# Editing an antibody Fv against a Bacillales glutaredoxin domain-containing protein

The target, a glutaredoxin domain-containing protein from Bacillales: MSKQVIVYSADGCVECTYVKQMLENEGIAFEVRDVLKNREYQKEVEKFGFMGIPVTVLGDRAVKGFNPDLKEIVELAKG

The starting Fv, numbered sequentially along each chain: VH: QVQLVESGGGVVQPGRSLRLSCAASGFTSSKGEFHWVRQAPGKGLEWVAVILLMLPATSYIESVKGRFTISRDNSKNTLYLQMNSLRVEDTAVYYCALDYEENGKSLANWGQGTLVTVSS VL: DVVMTQSPLSLAVTLGQPASISCRSTQSLLDSDGDALLNWFQQRPGQSPRRLIYKASNRDSGVPDRFSGSESGTDFTLKISRVEAEDVGLYYCMQDRNIEQTFGQGTKVEIK

Predicted starting complex, target first:
Amino acid sequence: MSKQVIVYSADGCVECTYVKQMLENEGIAFEVRDVLKNREYQKEVEKFGFMGIPVTVLGDRAVKGFNPDLKEIVELAKG
Amino acid sequence: QVQLVESGGGVVQPGRSLRLSCAASGFTSSKGEFHWVRQAPGKGLEWVAVILLMLPATSYIESVKGRFTISRDNSKNTLYLQMNSLRVEDTAVYYCALDYEENGKSLANWGQGTLVTVSS
Amino acid sequence: DVVMTQSPLSLAVTLGQPASISCRSTQSLLDSDGDALLNWFQQRPGQSPRRLIYKASNRDSGVPDRFSGSESGTDFTLKISRVEAEDVGLYYCMQDRNIEQTFGQGTKVEIK
Repeated sequence: MSKQVIVYSADGCVECTYVKQMLENEGIAFEVRDVLKNREYQKEVEKFGFMGIPVTVLGDRAVKGFNPDLKEIVELAKG
Repeated sequence: QVQLVESGGGVVQPGRSLRLSCAASGFTSSKGEFHWVRQAPGKGLEWVAVILLMLPATSYIESVKGRFTISRDNSKNTLYLQMNSLRVEDTAVYYCALDYEENGKSLANWGQGTLVTVSS
Repeated sequence: DVVMTQSPLSLAVTLGQPASISCRSTQSLLDSDGDALLNWFQQRPGQSPRRLIYKASNRDSGVPDRFSGSESGTDFTLKISRVEAEDVGLYYCMQDRNIEQTFGQGTKVEIK
């Protein structure tokens, strides 16, 4: 069982859409956690030290936003 | 010392639009959430919409989706509710409410409300 | 959807006597810290709502200690130990375990 990539997201978030599209294009499976549906997801984002979305997580590595730092998540997810 | 003042209510015909405002003062936190809650005459409280200050993100009760839009002017610390395609059942007093934390204390604040009457 | 059901919907109380209002949730309101995210509001005639209780049992600042809240599973209770004339009004429970809040139907408290 490999670790799954998690994307913290909400409807209407343009950067969130870009992150999800990038992960799909890379062939990476991911779970979406909608911060509007469960107050616990907002707490999870805050524990990584971020105050906004998207946040993309694999294990202990977390990246906020749609930016080149996501390459690390992609590389880790591919092995 | 947090104060919320709603405005923009009035009498309008079905199908028309109104924009409500909620001016907020007296708080310094960037964490929190603004809600619109309404109360039809002689009825209970009904949650309408939320905007999260920090993320930001918005959500709406099903009956107003596609018709109402909650938004915020960052420069004026003002919350808006744009109400389009108004229906008679939207008649209510509309309250703005702020929930935030300051110094580890959860604080809840409500405005005085503004009346929206949708009538032929 | 989380549905909140209050009872009674109307309550007439003799001044100085206790009052009790119940609220039932269709789902658990516990967060990961073990707090039940259930609130009680008071709305006096002609006024805006005021929060009395948060996290099921914590009184808000300035709320008299005659108001108390308790929980058992998904059942919640607001008690007023000795009703005063200023306690007349509407009382609502509300869950905010989800950011999309829901209110109970309200309980009207009157002095008989």

All structures and changes in binding described here are computed predictions, not measurements.

## 1. Heavy M54Q

Heavy M54, in CDR-H2, rests against the target's E46 and M51. What happens when a polar glutamine replaces it?

Result: The edit is predicted to be harmless. Heavy Q54 finds no stable contact, which suggests that the methionine's packing contributes little here. The starting sequence remains the working design.

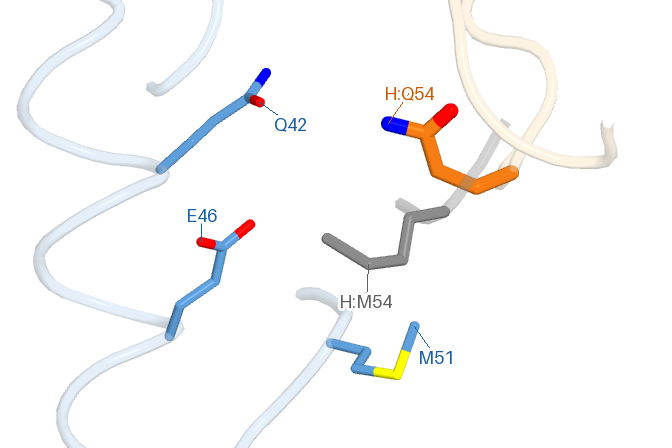
Heavy M54Q, with the old side chain in gray, the new one in orange, and target Q42, E46 and M51 in blue. Dashes in these pictures mark polar contacts in a single prediction; the text goes by what most predictions agree on, which may be fewer bonds.

## 2. Heavy L55A and light D33E

Heavy L55, in CDR-H2, lies against target V35 and G52, while light D33, in CDR-L1, forms a salt bridge with target K43. How does shortening the first and lengthening the second play out?

Result: Predicted affinity holds steady, and neither edit is kept. Heavy A55 only grazes target I53, and light E33 hardly reaches K43. New packing in CDR-L3, of light I99 on target Q42 and light E100 on target K37, may offset the losses.

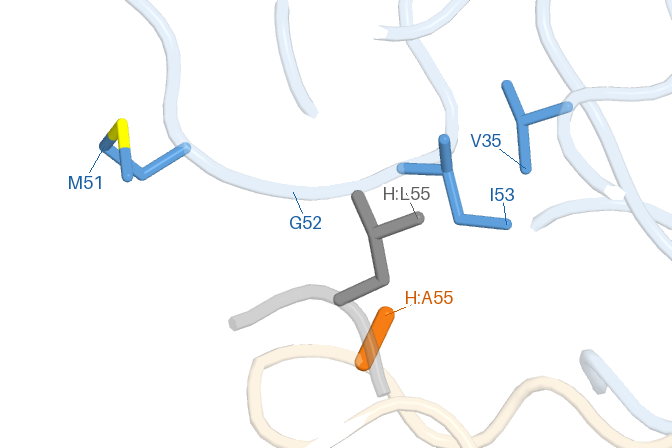
Heavy L55A with target V35, M51, G52 and I53.

## 3. Heavy L55M and heavy A57Y

In CDR-H2, heavy L55 touches target V35 and G52, and heavy A57 touches target L36. What do a flexible methionine and a large tyrosine bring?

Result: The calculation shows no preference, so the working design stands. Heavy M55 moves to target M51, while heavy Y57 leans on target I53 and hydrogen-bonds to its backbone. The variant seems to trade old contacts for others of similar worth.

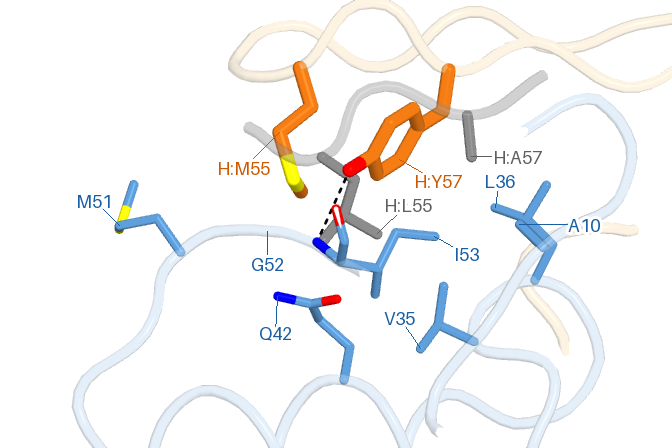
Heavy L55M and A57Y with target A10, V35, L36, Q42, M51, G52 and I53.

## 4. Light D96F

Light D96, in CDR-L3, hydrogen-bonds through its backbone to target R39. Does swapping its acid for an aromatic ring matter?

Result: The edit is computed to be neutral and is set aside. Light F96 retains the bond and adds packing against R39. A backbone bond needs no particular side chain, which probably explains the tolerance.

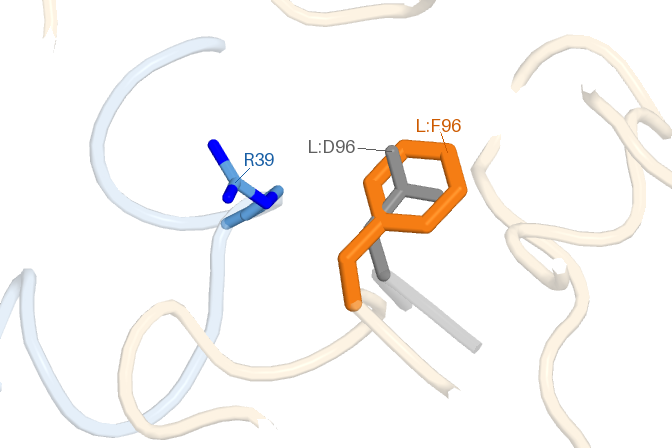
Light D96F with target R39.

## 5. Heavy A57V

Heavy A57 offers only a methyl group to target L36. How does a branched valine compare?

Result: Predicted affinity rises, and this variant becomes the working design. Heavy V57 contacts both L36 and I53 on the target, and heavy S59 settles against L36. Heavy L52 loses its packing on L36, and light D33 its salt bridge to target K43. Valine plausibly wins by spanning neighboring hydrophobic side chains, whereas the earlier tyrosine, tried alongside heavy L55M, packed only on I53.

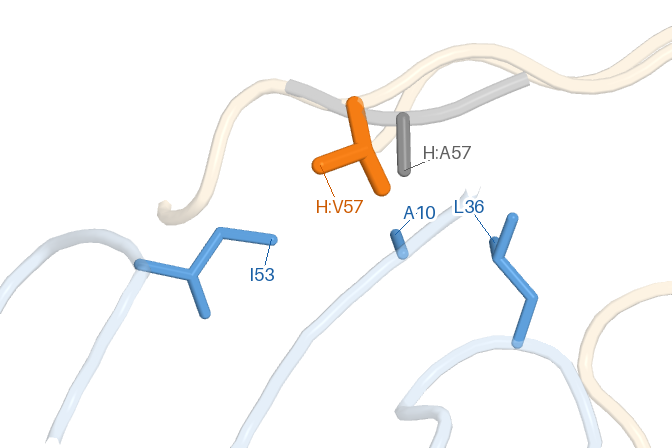
Heavy A57V with target A10, L36 and I53.

## 6. Light D60A

Light D60, in CDR-L2, has no lasting contact with the target. Is removing its charge felt at the interface?

Result: The calculation is indifferent, and the edit is dropped. Light A60 also stays clear of the target, so the position is probably too remote to matter.

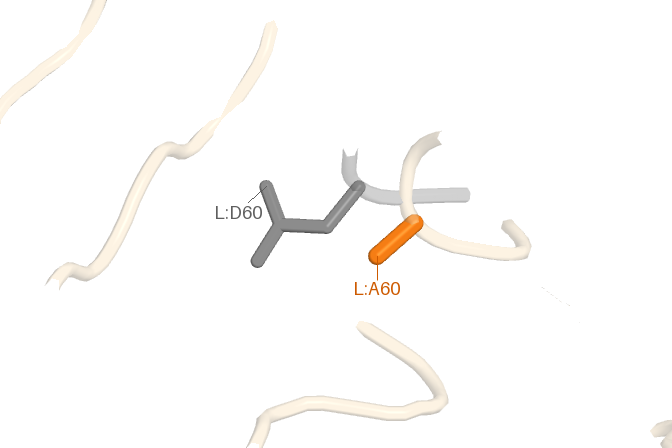
Light D60A, with no target residue near enough to draw.

## 7. Light E100D

Light E100, in CDR-L3, lies against target L36 and forms a salt bridge with target K37. Can a shorter acid do the same job?

Result: The variant underperforms in silico, so glutamate stays. Light D100 loses the salt bridge and merely brushes L36. The charge is unchanged, so the likely problem is reach: aspartate is one methylene shorter.

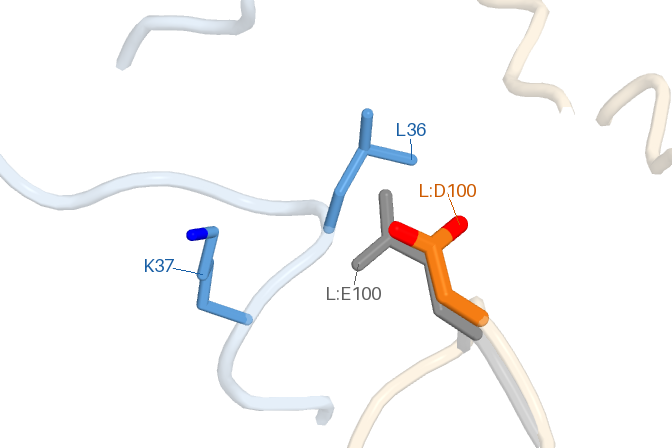
Light E100D with target L36 and K37.

## 8. Heavy L52D and light R97K

Heavy L52, in CDR-H2, now just skims target L36. Light R97, in CDR-L3, hydrogen-bonds to target N38 and makes a backbone-to-backbone bond with target R39. What follows from an acid at the first position and a lysine at the second?

Result: The pair is disfavored by the calculation and discarded. Heavy D52 gains a hydrogen bond to target Q42, while light K97 keeps the backbone bond but loses N38. Partly burying an acid near a hydrophobic patch could be costly, though this variant cannot separate the two edits.

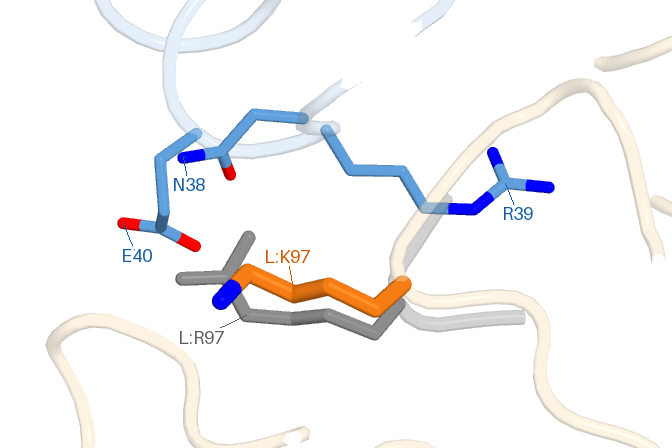
Light R97K with target N38, R39 and E40.

## 9. Light R97L

Light R97 still bonds to target N38 and the backbone of target R39. What if it becomes an uncharged leucine?

Result: Predicted affinity barely moves, and arginine is retained. Light L97 preserves the backbone bond and packs against N38, while light D96 gains a salt bridge with R39. The N38 hydrogen bond appears replaceable, which hints, without proving it, that heavy L52D caused the previous decline.

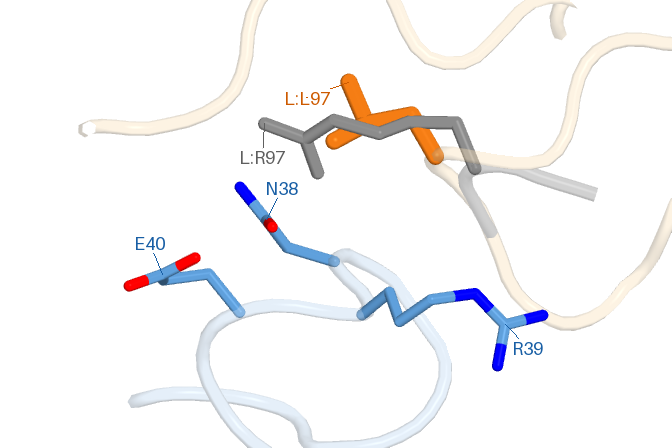
Light R97L with target N38, R39 and E40.

## 10. Heavy S59P

Heavy S59 sits against target L36. How does CDR-H2 respond to a rigid proline here?

Result: The edit is predicted to be harmless but is not adopted. Heavy P59 still meets L36, and the loop's contacts rearrange. Heavy V57 leaves target L36 and I53, while heavy M54, L55 and P56 pick up target Q42, L36 and C13, respectively. The gains and losses apparently cancel.

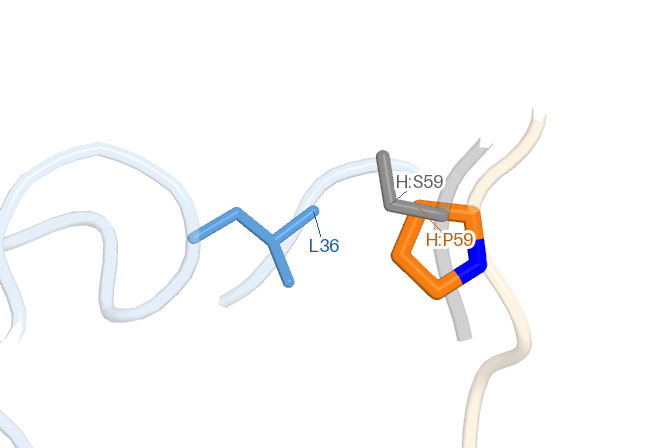
Heavy S59P with target L36.

## 11. Heavy L52Y

Heavy L52 makes only glancing contact with target L36. What does a longer, aromatic side chain do in its place?

Result: Predicted affinity falls, so leucine remains. Heavy Y52 hydrogen-bonds to the backbone of target V35 and presses on target Q42, but heavy M54 loses target E46. Both replacements at this position add a hydrogen bond, and both belong to variants that fare worse. Leucine may help seat the loop, although the contacts alone do not establish this.

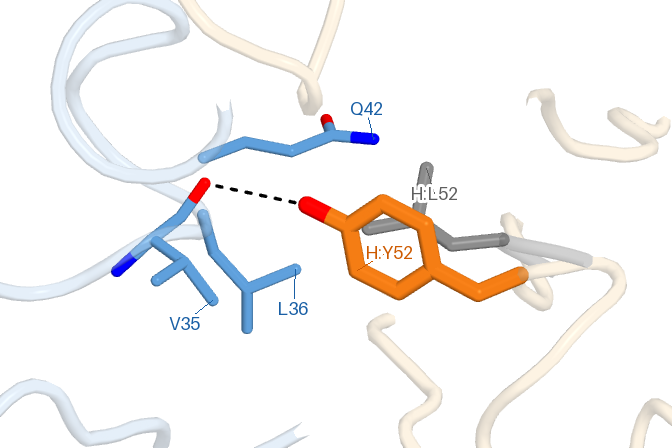
Heavy L52Y with target V35, L36 and Q42.

## 12. Heavy S59G and light L37A

Heavy S59 contacts target L36, and light L37, in CDR-L1, scarcely touches target R39. What is the effect of trimming both?

Result: The variant performs on a par with the working design in silico and is not kept. Heavy G59 only grazes L36, and light A37 is out of contact. Neither original side chain seems to contribute much.

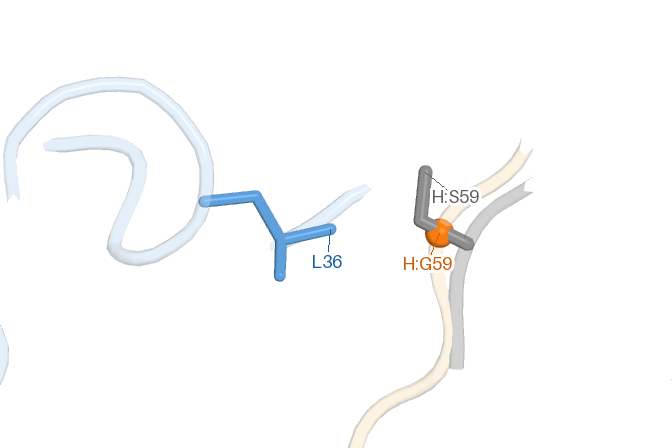
Heavy S59G with target L36.

## 13. Light L37Y and light I99V

Light L37 sits at the fringe of target R39. Light I99, in CDR-L3, packs against target L36 and Q42 and shares a backbone hydrogen bond with L36. How does enlarging one while shrinking the other fare?

Result: The pair is computed to be favorable, and both edits enter the working design. Light Y37 lies against R39 and hydrogen-bonds to target K43. Light V99 keeps the isoleucine's contacts and adds R39. Tyrosine may suit this helix because its ring can cover an arginine while its hydroxyl meets a lysine, but neither edit can be credited alone.

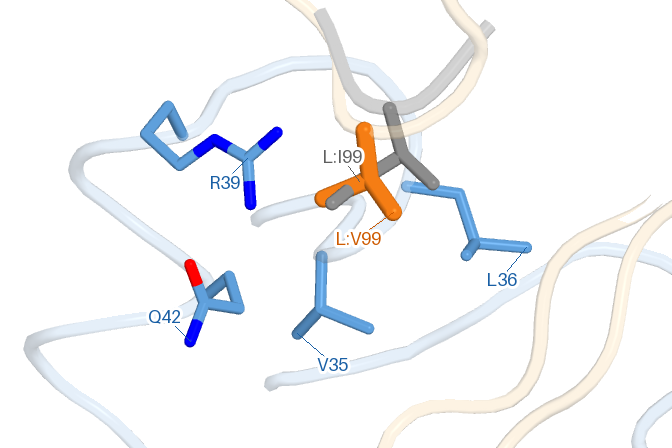
Light I99V with target V35, L36, R39 and Q42.

## 14. Heavy P56L

Heavy P56, in CDR-H2, makes no steady contact with the target. What changes when leucine takes its place?

Result: This variant outperforms the working design in silico and replaces it. Heavy L56 rests on target G52, heavy M54 forms a backbone-to-backbone hydrogen bond with G52, and heavy L55 gains target V35 and Q42. Removing proline's constraint probably lets the loop settle closer, and a glycine leaves room for that approach.

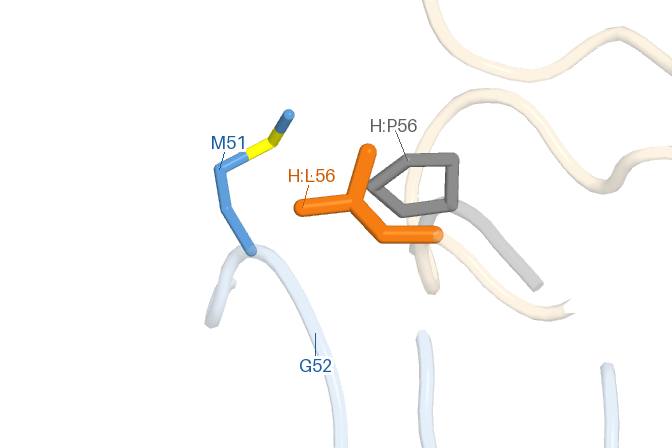
Heavy P56L with target M51 and G52.

## 15. Light D33N

Light D33 now only brushes target E40, another acid. Does neutralizing it make a difference?

Result: Predicted affinity is essentially unchanged, and the edit is left behind. Light N33 has no stable contact. Any repulsion from the aspartate was probably weak.

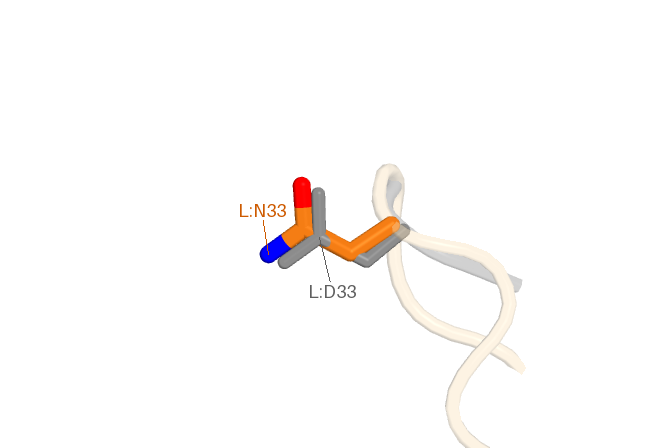
Light D33N, with no target residue close enough to show.

## 16. Heavy L55N and light V99H

Heavy L55 now nestles among target V35, Q42, V45, E46 and I53. Light V99 packs on target L36, R39 and Q42 and bonds to the L36 backbone. How do more polar residues behave at these positions?

Result: The pair is strongly disfavored by the calculation and rejected. Heavy N55 has only a hydrogen bond to Q42, light H99 loses Q42, and heavy M54 and L56 both let go of target G52. Lost hydrophobic packing is a likely cause, though the blame cannot be divided. Heavy L55A was tolerated in an earlier pair, but the leucine was much less enclosed then.

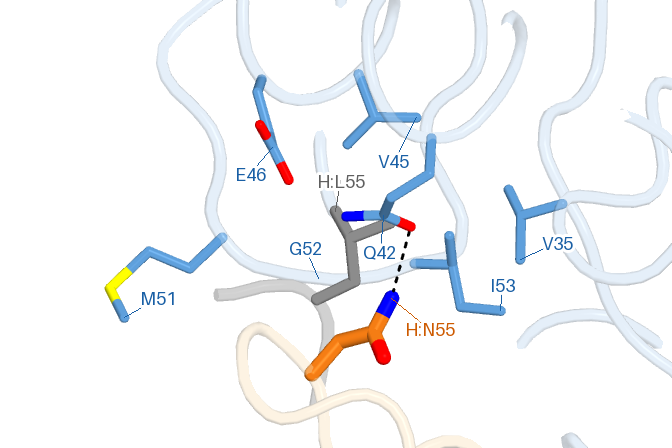
Heavy L55N with target V35, Q42, V45, E46, M51, G52 and I53.

## 17. Heavy L56F

Heavy L56 lies against target G52. How does an aromatic ring compare?

Result: The edit is computed to be neutral, so leucine stays. Heavy F56 covers target M51 as well as G52, while heavy L55 loses target Q42. Either hydrophobic side chain seems to serve, with no net gain from extra bulk.

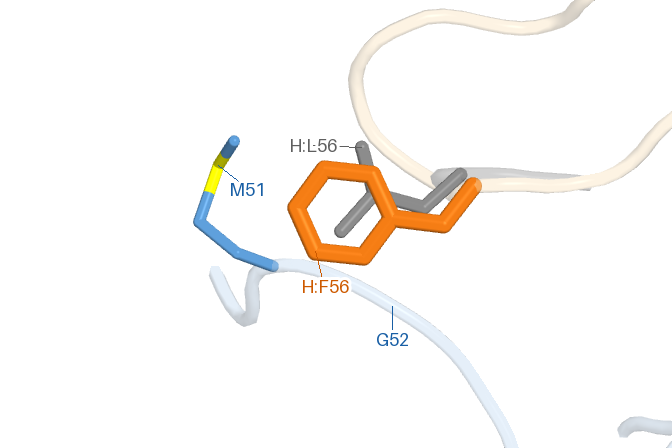
Heavy L56F with target M51 and G52.

## What this target wants from a binder

The best design comes from variant 14 and carries heavy P56L and A57V with light L37Y and I99V. It far outperforms the start in silico, and its interface is predicted with confidence.

Its sequence: VH: QVQLVESGGGVVQPGRSLRLSCAASGFTSSKGEFHWVRQAPGKGLEWVAVILLMLLVTSYIESVKGRFTISRDNSKNTLYLQMNSLRVEDTAVYYCALDYEENGKSLANWGQGTLVTVSS VL: DVVMTQSPLSLAVTLGQPASISCRSTQSLLDSDGDAYLNWFQQRPGQSPRRLIYKASNRDSGVPDRFSGSESGTDFTLKISRVEAEDVGLYYCMQDRNVEQTFGQGTKVEIK

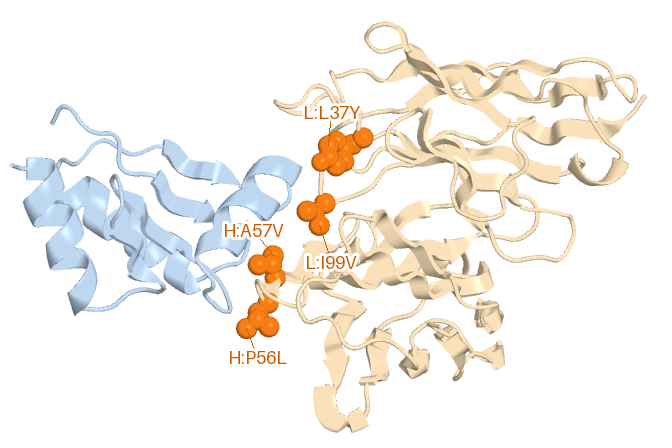
The final complex, with the target in pale blue, the binder in pale orange, and side chains that differ from the start as orange spheres.

The predictions favor a hydrophobic CDR-H2 that fits closely against the target. Heavy L55 sits among target V35, V45 and I53, and the compact heavy V57 spans target L36 and I53. At heavy 56, leucine or phenylalanine lies over target G52, and both are preferred to proline.

On the target's charged face, the favored design pairs heavy E33 with R39 and heavy E101 with K43, though neither acid was varied. Light 100 needs glutamate's reach to meet target K37. Light Y37 and V99, favored as a pair, flank target R39. CDR-L3 also makes backbone bonds to target L36 and R39, which survive side-chain changes. Heavy 54 and 59 and light 33, 60, 96 and 97 tolerate at least some substitutions, without a predicted gain.

The calculations argue against shortening light E100, replacing heavy L52 with tyrosine or probably aspartate, and making heavy 55 and light 99 polar together. A new hydrogen bond is no assurance of better predicted binding, especially when snug packing is lost along the way.